Nanobody substitutions against a bacterial response regulator

The target is a bacterial two-component system response regulator.

Target sequence: MDIKRSLLIIDDEPSITKILEHFLKKDFNVIIKSDGSEGMLWLEEGNHADLIIADLHMPNLSGKEFLKVTKASNLYSEIPIIILSGSDESSERIQCLNLGADDFMVKPFNPMEVHAKINAILRRAKRYS

Starting nanobody, numbered sequentially along the chain: EVQLLESGGGEVQPGGSLRLSCAASGFTVSDSLMSWYRQAPGKQREWVSTISVEGVTAYAESVKGRFTISRDNAKNTLYLQMSSLRAEDTAVYYCAKMPSYSGSRRGKPDPRVYWGQGTLVTVKP

Predicted starting complex, target first:
Amino acid sequence: MDIKRSLLIIDDEPSITKILEHFLKKDFNVIIKSDGSEGMLWLEEGNHADLIIADLHMPNLSGKEFLKVTKASNLYSEIPIIILSGSDESSERIQCLNLGADDFMVKPFNPMEVHAKINAILRRAKRYS
Amino acid sequence: EVQLLESGGGEVQPGGSLRLSCAASGFTVSDSLMSWYRQAPGKQREWVSTISVEGVTAYAESVKGRFTISRDNAKNTLYLQMSSLRAEDTAVYYCAKMPSYSGSRRGKPDPRVYWGQGTLVTVKP
Repeated sequence: MDIKRSLLIIDDEPSITKILEHFLKKDFNVIIKSDGSEGMLWLEEGNHADLIIADLHMPNLSGKEFLKVTKASNLYSEIPIIILSGSDESSERIQCLNLGADDFMVKPFNPMEVHAKINAILRRAKRYS
Repeated sequence: EVQLLESGGGEVQPGGSLRLSCAASGFTVSDSLMSWYRQAPGKQREWVSTISVEGVTAYAESVKGRFTISRDNAKNTLYLQMSSLRAEDTAVYYCAKMPSYSGSRRGKPDPRVYWGQGTLVTVKP
């Protein structure tokens, strides 16, 4: 099956989502949501995501809250999640990783680095299936 | 019109229990992500718990194991059962209907967060 893998991107900053969509849409089906509540609802409507990129500080279910909800689910806990943050605080990075995030990236970011991290995570998951 | 009305707050001794209720009208509680938030004097509003449409529950670390979020679809009501209460749990507690920007099987899009007026919980020292 030649279906592109799907990425759910949750961030309320249009400049961030436009850049990520532009760079990633060539290789992925990109879905944009503006807060964690909308992202969670999208998943619960039966939609599929192979990986999630979520902003740490977003309205209406923050990145940490979104992590806690998704990782508490038997259905969604295995979806890899990359957290984006405007802060390079070690304590925030450690907290997100302990909550189950697969990676943590600081804004501003290089979109090619994001793309590489996505591929590395998905390659690891594919090896196990 | 979406409305949320919290009740069940009050004064309690440390270690005590309270059950907060959030009566909802204008929408079906089980069709939305529903959350509890709280705001202590002089502090920012903080997330307490969320129940998803499919019933997945999650909690802030500070309340995990002590608080339980639930809903009763027949009464269209959201609950927060609080136990082992501590002084730091003192706050105004708010029920929230989280937004949905896209149309869905569960209803029309609504990008607004709806808040109740809040109910005060005071844990005495």

All structures and binding effects below come from computation, and none has been measured.

The first variant is V56T, in the nanobody's CDR2, where the valine rests against target A72 and S73. The predicted effect is strongly negative, and the starting design remains the running best. The variant cannot be placed reliably on the target, so there are no new contacts to examine. Threonine trades a methyl group for a hydroxyl, and the interface as it stands may be unable to absorb that small loss of nonpolar surface.

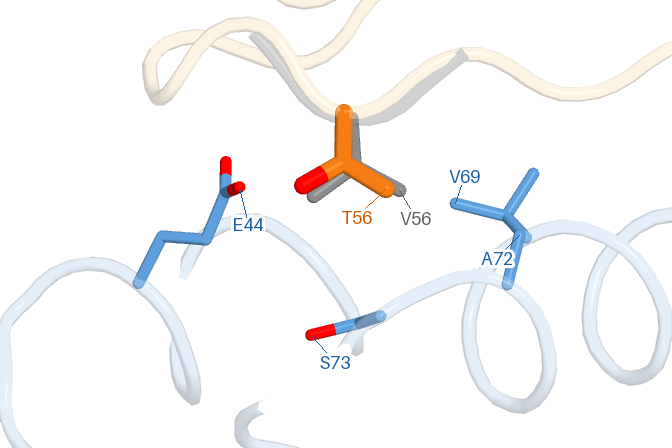
V56T laid onto the earlier design's pose, with the old side chain in gray, the new one in orange, and target E44, V69, A72 and S73 in blue. Only one of the repeated predictions is pictured each time, with dashes for its possible hydrogen bonds; a bond that most other predictions lack is treated as absent in the text.

R106Q replaces a CDR3 arginine that forms a salt bridge with target E45 and a hydrogen bond to the backbone of target L41. It has a large negative predicted effect and is dropped. Again no trustworthy complex emerges. Glutamine is shorter and neutral, so it cannot keep the salt bridge, on which the starting design may depend.

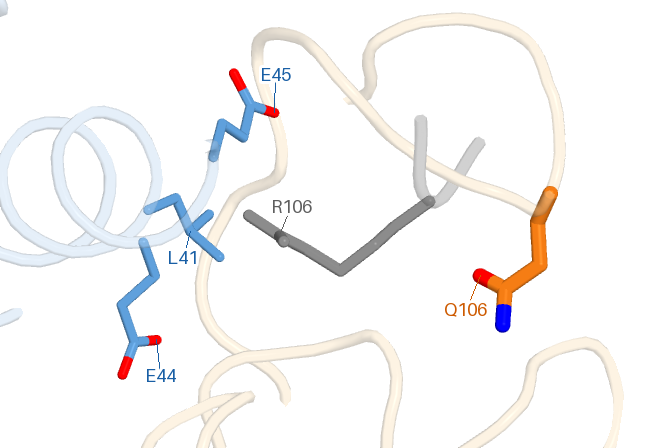
R106Q laid onto the earlier design's pose, with target L41, E44 and E45.

E54K reverses a charge in CDR2. The original glutamate lies against target E44 and hydrogen-bonds to it through its own backbone. The predicted effect is strongly positive, making this variant the running best. K54 keeps both interactions, and binder V56 gains a contact with target V69. Since the contacts at position 54 are unchanged, the likely benefit is the removal of a negative charge from beside the target's carboxylate.

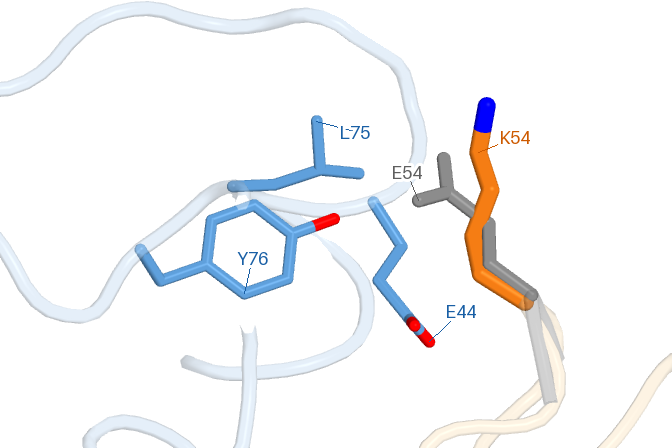
E54K with target E44, L75 and Y76.

Next, with K54 in place, comes S52T. This CDR2 serine hydrogen-bonds to target E44. The prediction is positive, and T52 joins the running best. Threonine preserves the hydrogen bond and adds close contact with target M40 and E44, although binder T50 loses touch with target L61, and binder V56 with target V69. The added methyl group probably fills space beside M40 while the hydroxyl continues to serve E44.

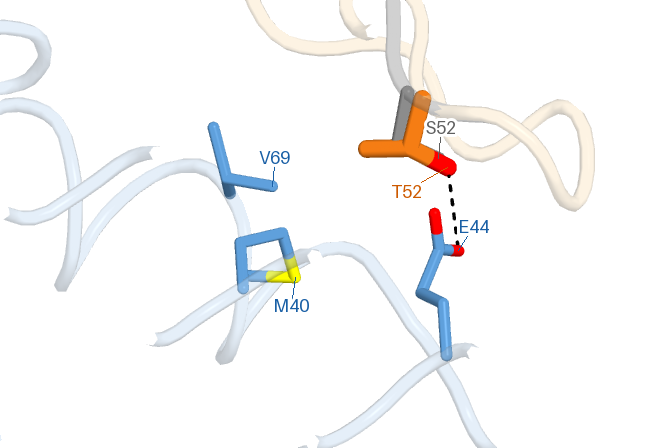
S52T with target M40, E44 and V69.

L33I+M98L+P99S+R112K changes CDR1 and CDR3 together. In CDR1, L33 touches target S37, M40 and L41. In CDR3, M98 and P99 both touch target N60, the P99 backbone hydrogen-bonds to target S37, and R112 has no lasting contact with the target. Together the substitutions have a positive predicted effect, and all four are carried forward.

I33 keeps target S37 and M40 but gives up L41, while L98 reaches target S37 and L61 as well as N60. S99 leaves N60 but retains the backbone bond, adds hydrogen bonds to target S37 and the backbone of E38, and nestles against S37, E38 and L41. K112 remains unengaged. Elsewhere, binder T50 regains target L61, and binder P111 picks up target E38 as binder Y101 loses it. The hydrogen bonding of S99 and the wider reach of L98 are both plausible contributors, but no single substitution can be credited.

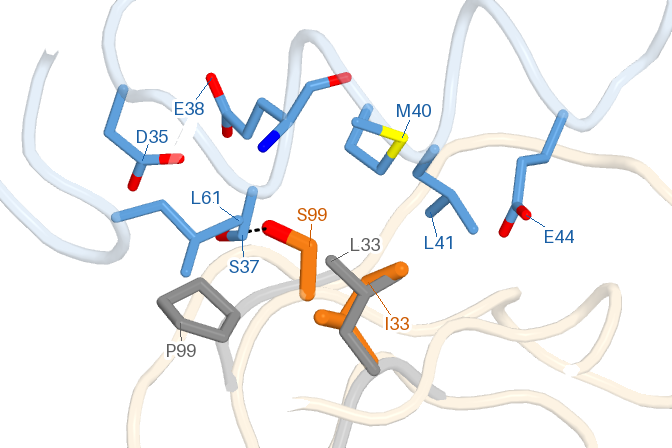
P99S and L33I with target D35, S37, E38, M40, L41, E44 and L61.

Y101H alters a CDR3 tyrosine that now leans on target L41 and E45. The predicted effect is neutral, so the running best keeps Y101. Histidine makes no persistent contact with the target. That the tyrosine's contacts can go at so little cost suggests that they contribute little.

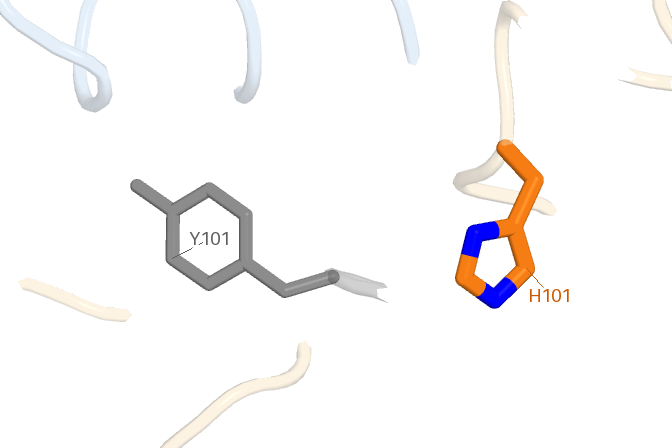
Y101H with the old binder laid onto the new pose and no target residue near enough to draw.

T50Y puts an aromatic ring in CDR2, where threonine meets target L61 and V69. Here the prediction is strongly negative, and T50 stays. The variant has no dependable binding geometry. A likely explanation is that the space against these two hydrophobic residues fits a small side chain, and a tyrosine would force the surfaces apart.

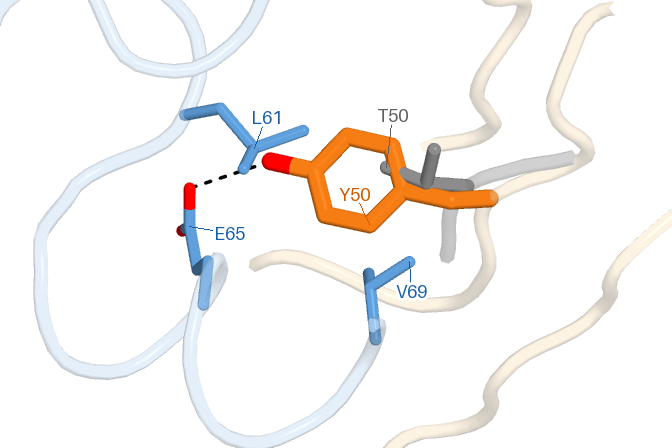
T50Y with target L61, E65 and V69.

V56T is tried again, now on the current running best, in which the valine still contacts target A72 and S73. The predicted effect is negligible, and valine is retained. T56 touches the same residues, and binder K54 gains a contact with target L75. The substitution that was so costly in the starting design is tolerated here, perhaps because the intervening changes hold the complex together well enough to accommodate a more polar residue of the same shape.

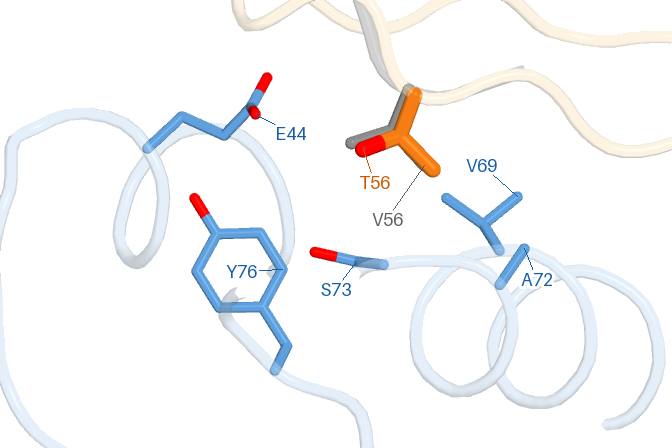
V56T with target E44, V69, A72, S73 and Y76.

T50V swaps a hydroxyl for a methyl group on the threonine next to target L61 and V69. Predicted binding is essentially unchanged, and the variant is not adopted. V50 holds on to L61 but no longer touches V69. Read alongside T50Y, this suggests that compact size matters more at position 50 than the hydroxyl does.

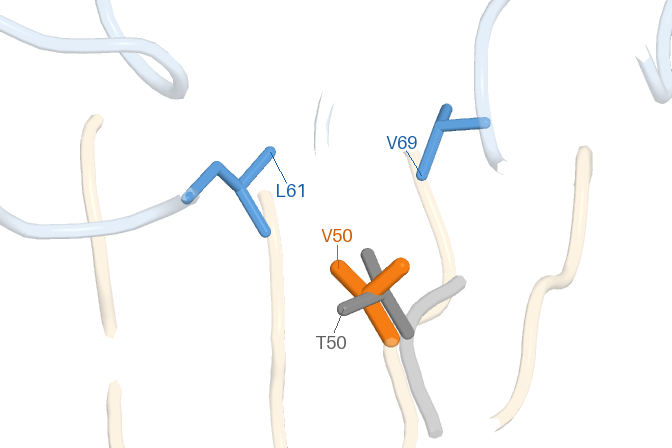
T50V with target L61 and V69.

T52N replaces the CDR2 threonine that sits against target M40 and E44 and hydrogen-bonds to the latter. The predicted effect is large and negative, so the running best keeps T52. No convincing placement on the target is found. Asparagine can donate hydrogen bonds, but its amide is bulkier and reaches farther than the hydroxyl of serine or threonine. The site probably needs a short donor to meet E44 at a suitable distance.

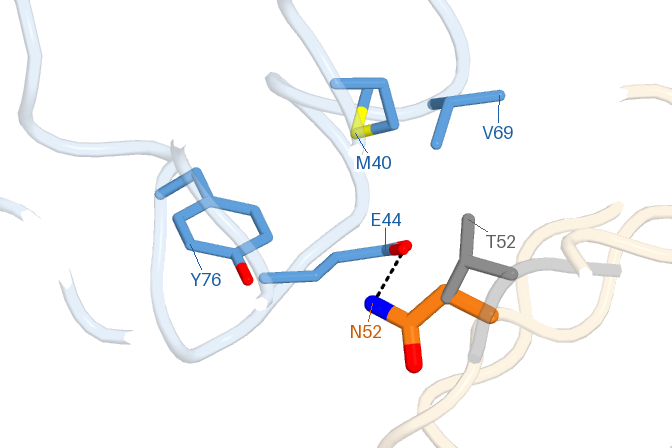
T52N with target M40, E44, V69 and Y76.

V53I enlarges the neighbouring CDR2 residue, whose backbone hydrogen-bonds to target E44. This comes out neutral in the prediction, and V53 stays. Isoleucine makes the same bond and adds nothing else, as might be expected when the interaction belongs to the main chain.

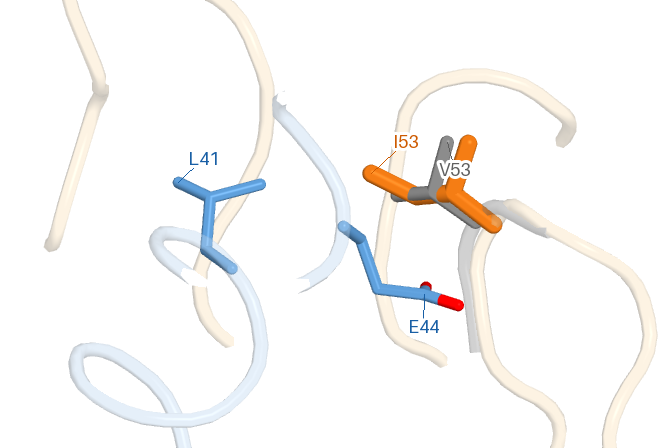
V53I with target L41 and E44.

R106N returns to the CDR3 arginine, which in the running best no longer engages the target consistently. There is no appreciable predicted effect, and R106 is kept. The asparagine finds no stable partner either. The contrast with R106Q probably reflects the surrounding design more than the difference between two amides: the earlier substitution removed a salt bridge, whereas this one has none to remove.

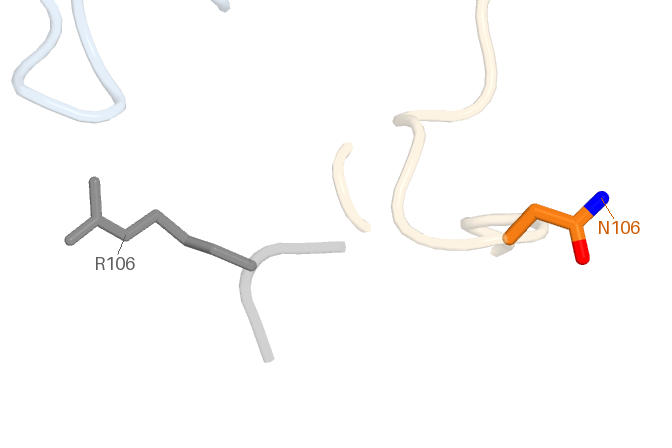
R106N with the old binder laid onto the new pose and no target residue within drawing range.

P109L changes a CDR3 proline in contact with target L41. The predicted effect is neutral, leaving the running best as it is. Leucine also touches L41, and binder V53 gains a contact with that same target residue. Either nonpolar side chain seems adequate, and the loop does not appear to need proline's rigidity here.

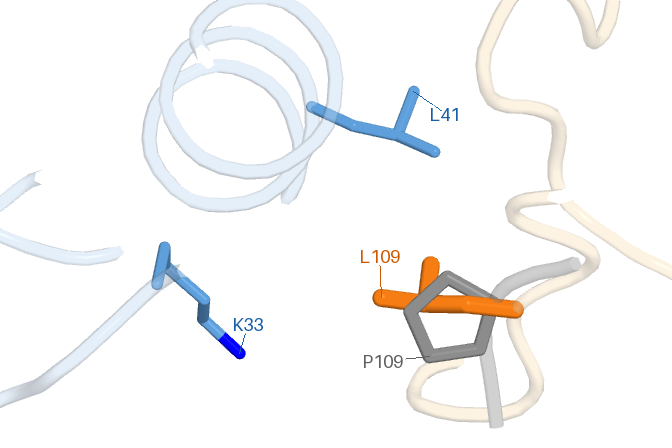
P109L with target K33 and L41.

K54N removes the positive charge from the CDR2 residue that lies along target E44 and bonds to it through the backbone. Predicted binding holds about level, and lysine stays. N54 preserves those interactions and adds hydrogen bonds to the backbone of target E44 and to target Y76. A neutral residue doing as well as lysine supports the idea that E54K helped mainly by relieving repulsion, although the new bonds could also be making up for a lost charge attraction.

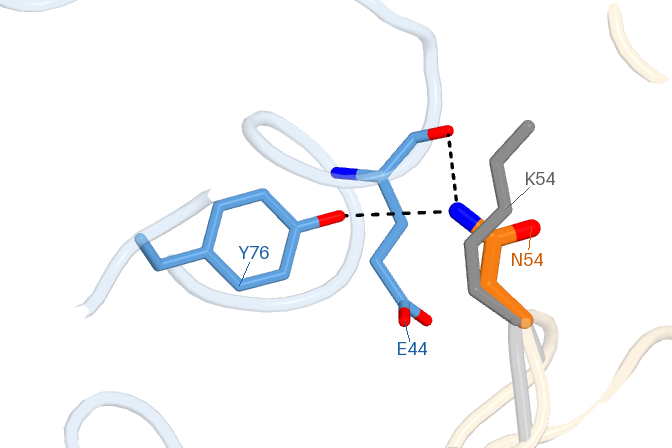
K54N with target E44 and Y76.

L98F introduces a ring at the CDR3 leucine that contacts target S37, N60 and L61. The predicted effect is negative, and the substitution is set aside. F98 reaches the same residues, but binder S99 loses its backbone and side-chain hydrogen bonds to target S37, and binder T50 loses target L61. The larger, stiffer side chain seems to fit only by displacing its neighbours.

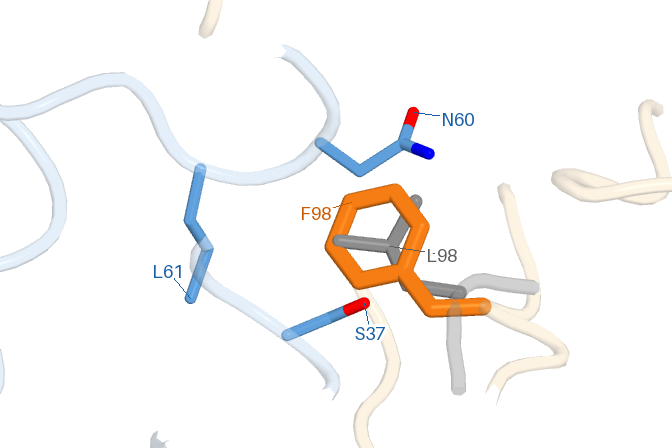
L98F with target S37, N60 and L61.

Y101I places a branched aliphatic residue where the CDR3 tyrosine touches target L41 and E45. The prediction shows little difference, so tyrosine remains. I101 keeps only L41, while binder S99 gains a hydrogen bond to target E38 and binder P111 loses its contact there. As with histidine, the result suggests that this position is permissive.

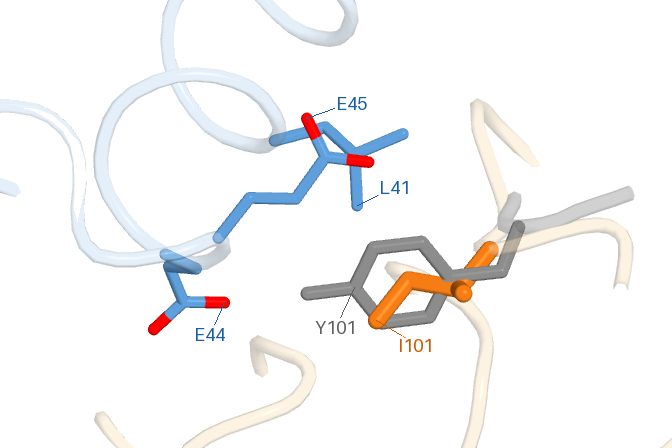
Y101I with target L41, E44 and E45.

The best design overall is L33I+S52T+E54K+M98L+P99S+R112K. Relative to the starting nanobody, the predicted effect is strongly positive, and the interface is modelled with confidence.

Final sequence: EVQLLESGGGEVQPGGSLRLSCAASGFTVSDSIMSWYRQAPGKQREWVSTITVKGVTAYAESVKGRFTISRDNAKNTLYLQMSSLRAEDTAVYYCAKLSSYSGSRRGKPDPKVYWGQGTLVTVKP

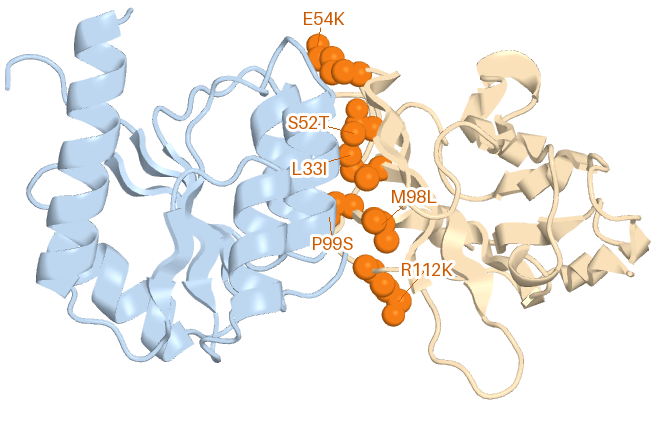
The whole final complex, with the target in pale blue, the binder in pale orange, and side chains that differ from the start as orange spheres.

The predictions favor a binder whose CDR2 is organized around target E44, with hydrogen bonds from the side chain at binder position 52 and the backbone at 53 and 54. Position 52 does best with a short hydroxyl-bearing residue, especially threonine, which also touches target M40. At 54, lysine and asparagine serve about equally, and glutamate fares much worse. Compact side chains cover the adjacent surface: threonine or valine at 50 against target L61, and valine at 56 against target A72 and S73, with threonine tolerated there only in the improved design. Binder W47 and A58 extend the interface over target E65, K68 and V69, but neither was varied.

Around target S37, the predictions favor binder I33, L98 and S99, which arrived as a set along with K112. They offer aliphatic contact with target M40 and L61 and a small polar residue that hydrogen-bonds to target S37 and E38. Binder positions 53, 101 and 109 accept the substitutions tried, as does 106 once it no longer forms a salt bridge. For predicted binding, the things to avoid are an acidic side chain beside target E44, an aromatic ring at binder position 50 or 98, asparagine at 52, and the loss of R106 while it is still paired with target E45.